Interviewer: What surface does this nanobody cover on its target, the DUF6292 domain-containing protein from Kutzneria?

The target sequence: MNVDPDSLTARGLANYVVSVAAALRVPGHAVHHEVSELSSAYLALHRRSPVFPEMDLMLLWDERHGWSVALETAPADDPVVLAYLGGDVLAEADEVHRFVEDVIAGRCPGQPEAPTPLDHDQIEELVWRLAARAEDGLAA

The starting nanobody: QLQLVESGGGLVQAGGSMRLSCAASGTIANYVMGWHRQAPGKQRELVAKIWKTVTSYDDSVKGRFTISRDNTKNTVYLQMNSLKVEDTAVYYCAAGSVFNPPWDYWGQGTQVTVSS

A model of the two together, with the target as the first chain:
Amino acid sequence: MNVDPDSLTARGLANYVVSVAAALRVPGHAVHHEVSELSSAYLALHRRSPVFPEMDLMLLWDERHGWSVALETAPADDPVVLAYLGGDVLAEADEVHRFVEDVIAGRCPGQPEAPTPLDHDQIEELVWRLAARAEDGLAA
Amino acid sequence: QLQLVESGGGLVQAGGSMRLSCAASGTIANYVMGWHRQAPGKQRELVAKIWKTVTSYDDSVKGRFTISRDNTKNTVYLQMNSLKVEDTAVYYCAAGSVFNPPWDYWGQGTQVTVSS
């Protein structure tokens, strides 16, 4: 999405990511987000998948595909996704928490394929939805 | 139903190399692919597995064996270098979910015999 870094939409994304991090008890220093042409977020998890127990997990978000759990790769390498949550890209924080716990437990949550990415009209709606969340986070 | 067919096994001298292939009857893109082996009188053990570009190896083969995949050919490979007599086994290709428990489909196996 092409928005100003100090816009209501940018604040809304920050607030949303913080709310998800809080639900997962991920500390602030392990949480990152970026507002850009393809906005994204990253949460470092102190958890591992039973299938690849030698690798840490990370929780990823992008504006087109929503949330996913991936294996932590080197910074120069592409992430290797285990599962996408699917559904709403602004899924409730409790739903994201359950999704992460299901991956860690070896259950089959979400889907292995990337969801159909949001189109232009859906990204325009997302911009509005995030702007609406800017006031909810100002109380923090 | 996904079918898996191994090939490339045979007799090799210790210190030698061998490449196993596993041809799948359909797309393998969304499966964890793995190689297992079973030596005489022993339990079948996982040797290597691959999910997309991420690989994992049993400690006994690290640095000697390399798993790889070619999604355009629906084929998985096991390159085995610096072979030891202890590597003598029937090698099986398997496919399964990225979640636990993983292995839904198995090949028939290919014999690898390492002589001194």
């Amino acid at each position: 999405m092409n928005v100003d870094p100090d816009s209501l939409t940018a604040r809304g994304l920050a607030n949303y990511v913080v709310s998800v991090a809080a639900a997962l008890r991920v500390p602030g220093h392990a949480v990152h987000h970026e507002v850009s042409e393809l906005s994204s977020a990253y949460l470092a998890l102190h958890r591992r998948s039973p299938v690849f127990p030698e690798m840490d997990l990370m929780l990823l978000w992008d504006e087109r595909h929503g949330w996913s759990v991936a294996l932590e790769t080197a910074p120069a390498d592409d992430p290797v996704v285990l599962a996408y949550l699917g559904g709403d890209v602004l899924a409730e924080a409790d739903e994201v928490h359950r999704f992460v716990e299901d991956v860690i437990a070896g259950r089959c949550p979400g889907q292995p394929e990337a969801p159909t990415p949001l189109d232009h009209d859906q990204i325009e709606e997302l911009v509005w939805r995030l702007a609406a969340r800017a006031e909810d986070g100002l109380a923090a | 139903q996904l079918q898996l067919v191994e090939s490339g096994g045979g007799l090799v001298q210790a210190g030698g190399s061998m490449r196993l292939s596993c041809a799948a009857s359909g797309t393998i893109a969304n499966y964890v692919m793995g190689w297992h082996r079973q030596a005489p009188g022993k339990q079948r053990e996982l040797v290597a597995k691959i999910w997309k570009t991420v690989t994992s190896y049993d400690d006994s083969v690290k640095g000697r064996f390399t798993i790889s995949r070619d999604n355009t050919k629906n084929t998985v490979y096991l390159q085995m270098n610096s072979l030891k007599v202890e590597d003598t086994a029937v090698y099986y290709c398997a496919a399964g979910s990225v979640f636990n428990p993983p292995w839904d489909y198995w090949g028939q196996g290919t014999q690898v015999t390492v002589s001194s």

Designer: A patch of loops and strands. The binder's CDR2 loop covers hydrophobic target residues F52, M55, L71 and V80, beside the acidic E54. CDR3 lies against target L82, A83 and the loop around C108, while CDR1 reaches target E113. All structures and outcomes here are predicted, not measured. Each design is compared with its parent, the best so far.

Interviewer: Are W51→S and V54→R together a help, a hindrance, or neither?

Designer: A predicted hindrance, so the parent stays. In CDR2, W51 rests on target F52 and hydrogen-bonds to the backbone of target V81, while V54 sits in the hydrophobic cluster. The mutant has no reliable pose. Removing a ring and putting a charge among greasy side chains could both hurt.

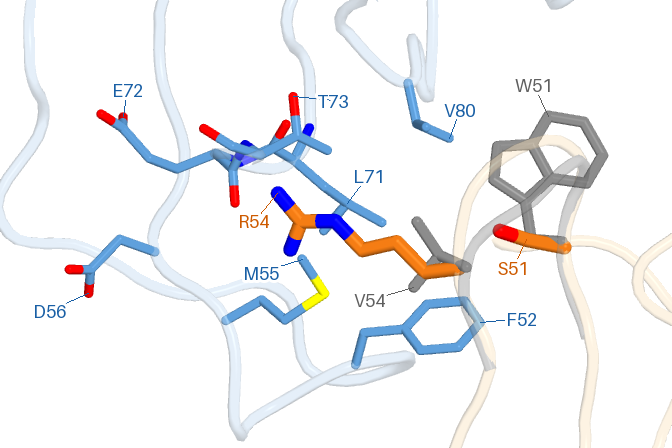
W51→S and V54→R laid onto the parent's pose, with old side chains gray, new ones orange, and target residues, including F52, M55, L71 and V80, blue. Throughout, dashed lines are the polar contacts of just the one model drawn; the text follows the consensus of the predictions, so the two can differ.

Interviewer: How does W51→L affect recognition of the target?

Designer: Predicted recognition improves, making this the parent. Leucine gives up the backbone hydrogen bond but keeps target F52 and adds V80, suggesting that hydrophobic fit matters more here than that bond.

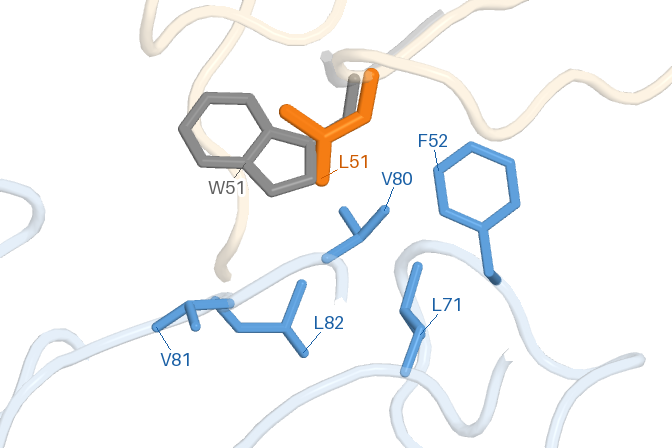
W51→L beside target F52, V80, V81 and L82.

Interviewer: Is S56→Y with V98→L worth it?

Designer: Not for binding; no real change is expected, and neither is kept. In CDR2, tyrosine replaces serine's hydrogen bond to target E54 with packing. In CDR3, leucine only grazes the target, as valine does in the parent. Binder K49 swaps a backbone hydrogen bond for a salt bridge to target E54, so the exchanges may cancel.

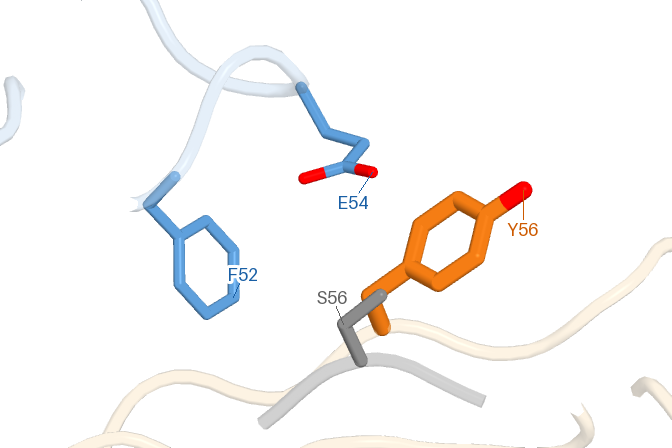
S56→Y beside target F52 and E54.

Interviewer: What is your verdict on K49→F with L51→I?

Designer: A large predicted hindrance. The parent's K49, in CDR2, lies against target F52 and hydrogen-bonds to the backbone of target V51. Phenylalanine cannot make that bond, and isoleucine branches closer to the backbone than leucine. No dependable complex emerges, and either mutation could be responsible.

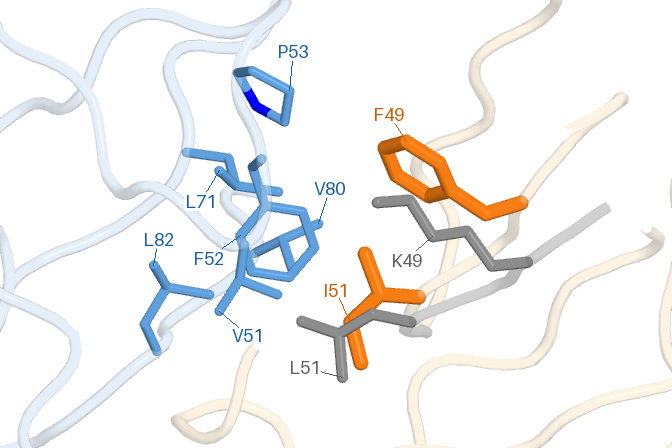
K49→F and L51→I near target V51, F52 and V80.

Interviewer: What do K49→V and S97→I do to recognition?

Designer: It suffers badly in the prediction, with no trustworthy pose. Valine also lacks lysine's reach and hydrogen-bonding tip, while isoleucine enlarges a CDR3 serine that only brushes target V51. This design cannot separate their effects.

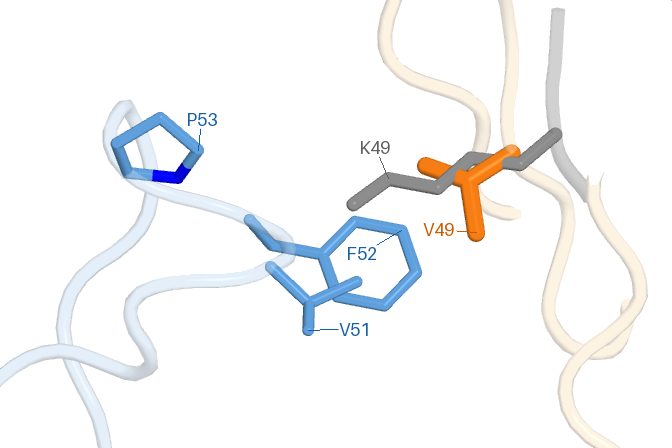
K49→V near target V51, F52 and P53.

Interviewer: Is L51→V worth making?

Designer: Probably not; binding is predicted to fall sharply, and the binder cannot be placed with confidence. Valine is a carbon shorter than leucine and may fail to span target F52 and V80. Being hydrophobic seems insufficient here.

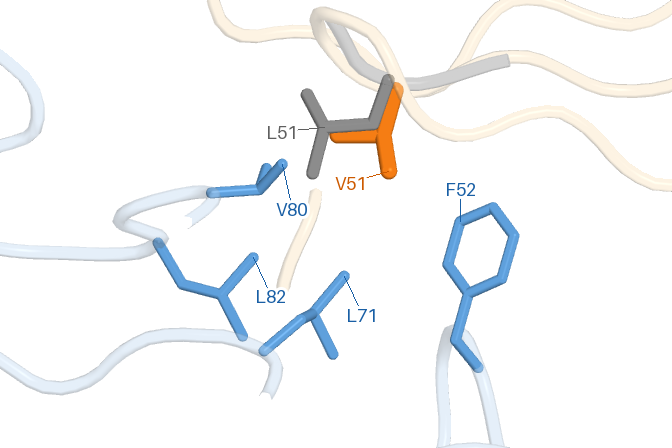
L51→V among target F52, L71, V80 and L82.

Interviewer: Does S97→I alone help or hinder?

Designer: It hinders predicted binding and leaves no convincing pose. Serine's faint contact with target V51 doesn't explain that. The drop is smaller than with K49→V included, which suggests that losing the lysine has its own cost.

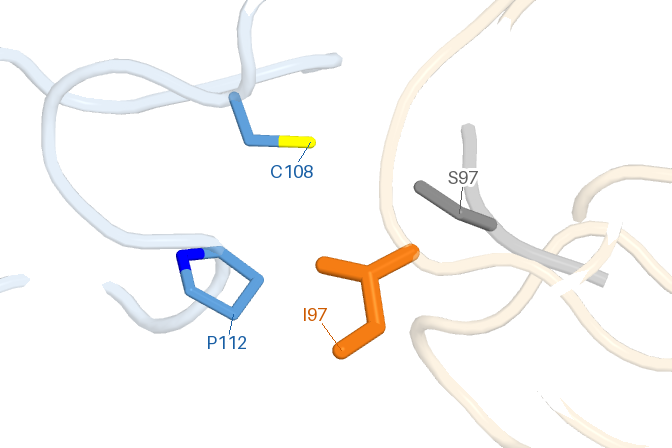
S97→I near target C108 and P112.

Interviewer: How does recognition respond to V54→N with S56→L?

Designer: It is predicted to suffer greatly. Asparagine puts a polar amide where valine meets target F52, M55, L71 and V80, and leucine removes the hydroxyl that bonds to target E54. Either could matter, but there is no reliable pose to inspect.

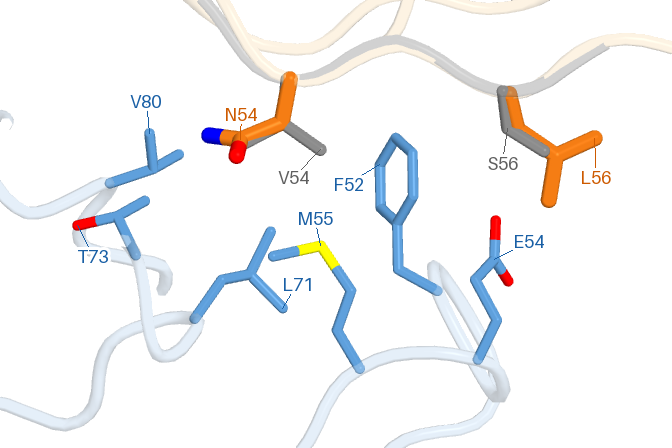
V54→N and S56→L laid onto the parent's pose, near target F52, E54, M55, L71 and V80.

Interviewer: I'm thinking about I50→V. Worth it?

Designer: Not for binding, which is expected to stay level, so the parent stands. Either side chain at this CDR2 position barely reaches target F52. Binder P101 picks up a contact with target V51, to no evident benefit.

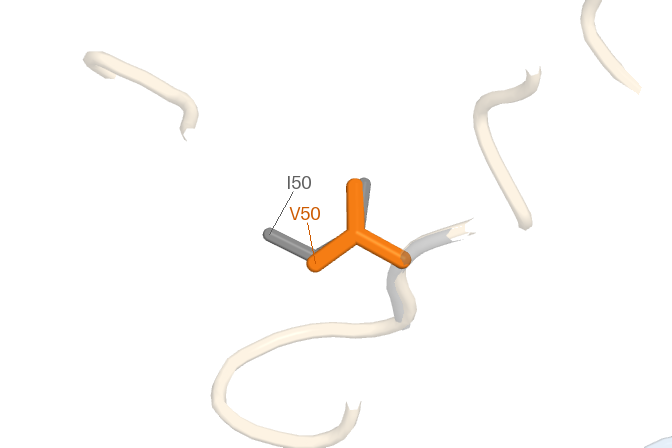
I50→V, with no target residue close enough to be drawn.

Interviewer: Is N30→F a help, a hindrance, or neither?

Designer: Neither, really, by prediction. In the parent this CDR1 asparagine rests on target P112, and phenylalanine extends the contact to E113. That apparently adds little, and the parent still carries only W51→L.

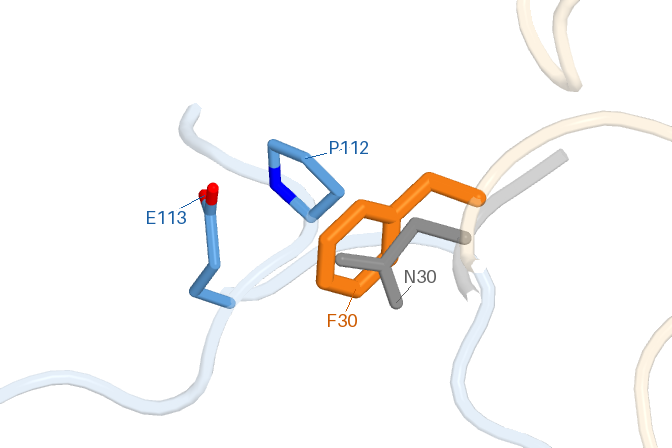
N30→F beside target P112 and E113.

Interviewer: What is the effect of N30→Y with L51→F on recognition?

Designer: Predicted recognition improves greatly, and both mutations enter the parent. Binder Y30 lies on target P112 and E113, while binder F51 keeps target F52 and V80 and adds L82. Elsewhere, binder V98 settles against target L82, and binder K52 and N100 gain hydrogen bonds to the backbones of target V81 and G106, respectively. The phenyl ring may fill the hydrophobic patch better than leucine, but neither mutation is tested alone.

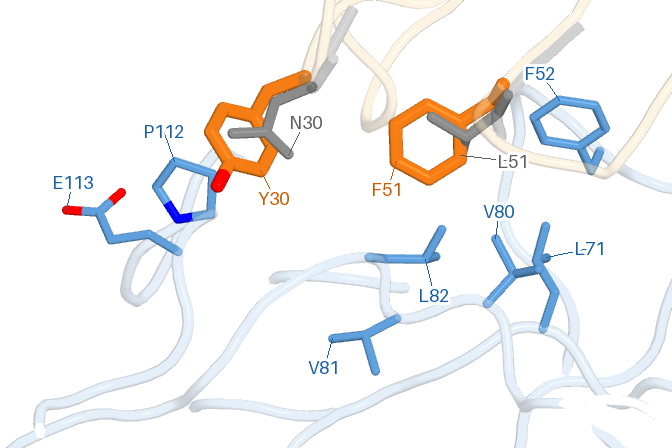
L51→F and N30→Y with target F52, V80, L82, P112 and E113.

Interviewer: Would V98→I be worthwhile?

Designer: Probably not; binding is predicted to fall. Isoleucine keeps target L82 and adds V51 and F52, but binder N100 loses its bond to target G106. The extra bulk may nudge CDR3, so more contact need not mean a better fit.

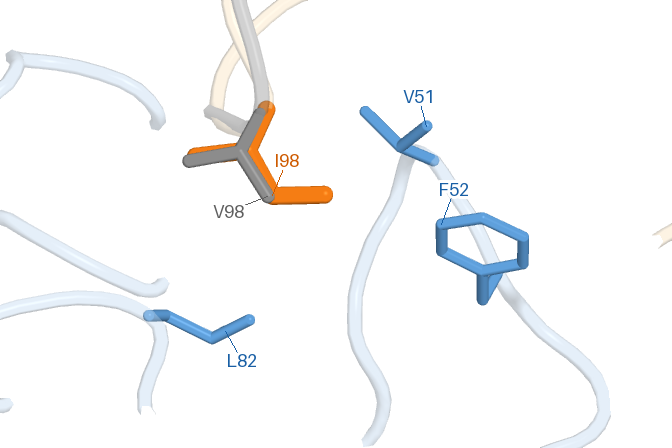
V98→I beside target V51, F52 and L82.

Interviewer: Your verdict on V54→T with S97→K?

Designer: A large hindrance, as modelled. Threonine swaps one of valine's methyls for a hydroxyl, keeping target F52 and L71 but losing M55 and V80. Lysine only skims target C108, and binder N100 and P101 lose their holds on target G106 and P50. Poorer hydrophobic packing is a plausible cause, though the lysine may contribute.

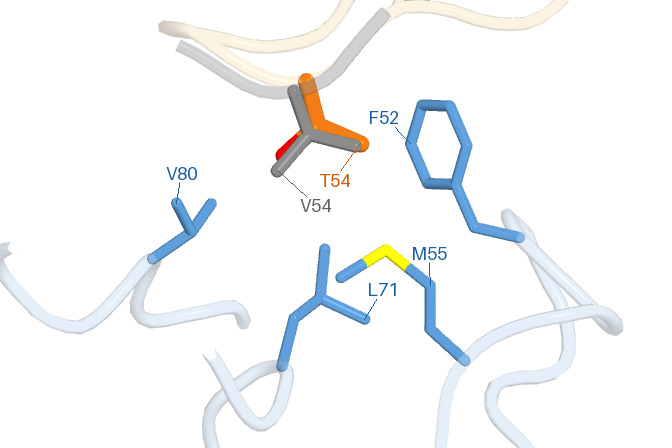
V54→T among target F52, M55, L71 and V80.

Interviewer: How does V54→Y change recognition?

Designer: It improves in the prediction, and this becomes the parent. Tyrosine retains target F52, M55, L71 and V80, and also packs against and hydrogen-bonds to target E54. Binder K49 gains a salt bridge to that glutamate, and binder V32 moves from target V51 to F52, although binder N100 loses its backbone bond. A ring with a polar tip seems to suit a greasy patch with an acidic rim.

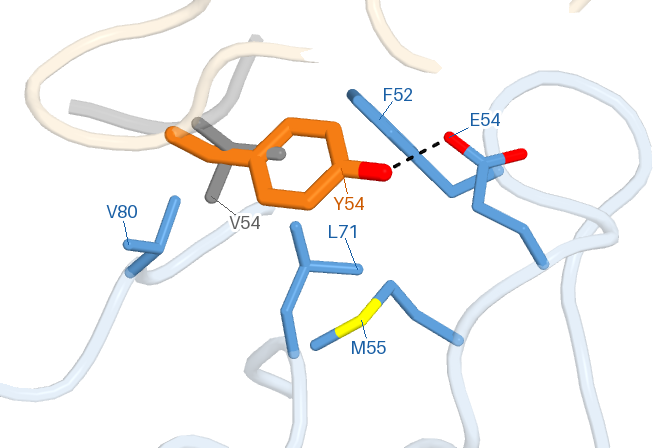
V54→Y among target F52, E54, M55, L71 and V80.

Interviewer: And S56→D with V98→F, worth it?

Designer: Probably not; a steep fall in binding is predicted. Aspartate makes no steady contact, perhaps repelled by target E54, which serine just touches. Binder F98 keeps target F52 and L82 and adds a backbone hydrogen bond to target S49, but the pose shifts. CDR1 gains contacts while losing target E113, and binder K49 and Y54 lose their polar links to target E54. Either mutation could drive the shift.

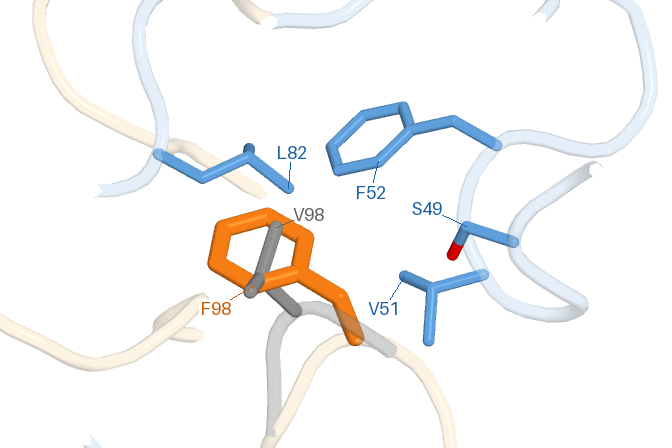
V98→F near target S49, V51, F52 and L82, with the parent laid onto the new pose.

Interviewer: Is Y54→M a help or a hindrance?

Designer: A large predicted hindrance. Methionine still meets target F52, M55, L71 and V80, but tyrosine's packing and hydrogen bond with target E54 disappear, as does binder K49's salt bridge. Binder V32 and F99 also lose target F52 and R107, respectively. Covering the hydrophobic cluster appears to be only part of tyrosine's job.

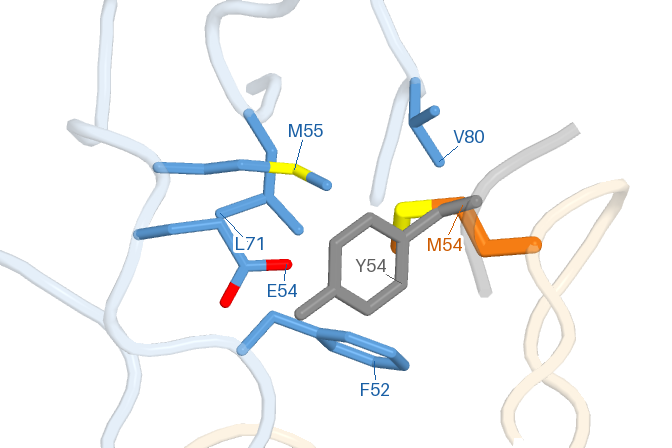
Y54→M among target F52, E54, M55, L71 and V80.

Interviewer: Which design comes out best overall?

Designer: The one carrying N30→Y, W51→F and V54→Y. It is predicted to bind far better than the starting nanobody, with a confidently modelled interface.

Its sequence: QLQLVESGGGLVQAGGSMRLSCAASGTIAYYVMGWHRQAPGKQRELVAKIFKTYTSYDDSVKGRFTISRDNTKNTVYLQMNSLKVEDTAVYYCAAGSVFNPPWDYWGQGTQVTVSS

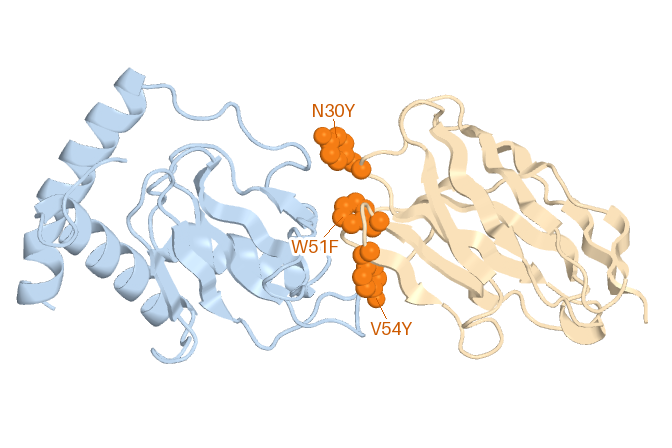
The whole final complex, with the target pale blue, the binder pale orange and side chains that differ from the start as orange spheres.

Interviewer: So what does this target want from a binder?

Designer: The predictions favor a CDR2 that covers the hydrophobic surface around target F52 and V80 while pairing with its polar edges. That means tyrosine at binder position 54 and lysine at 49, both engaging target E54, with binder K52 bonding to the backbone of target V81. Binder position 51 suits leucine or, in the best design, phenylalanine accompanied by tyrosine at 30. In CDR3, V98 rests on target F52 and L82, and F99 covers the loop around target C108, though F99 and K52 are never varied.

On the binder, the predictions argue against valine at 51, isoleucine at 97 or 98, and methionine in place of Y54. Replacing K49, putting arginine, asparagine or threonine at 54, or combining aspartate at 56 with phenylalanine at 98 also looks unfavorable, though that evidence comes from paired mutations.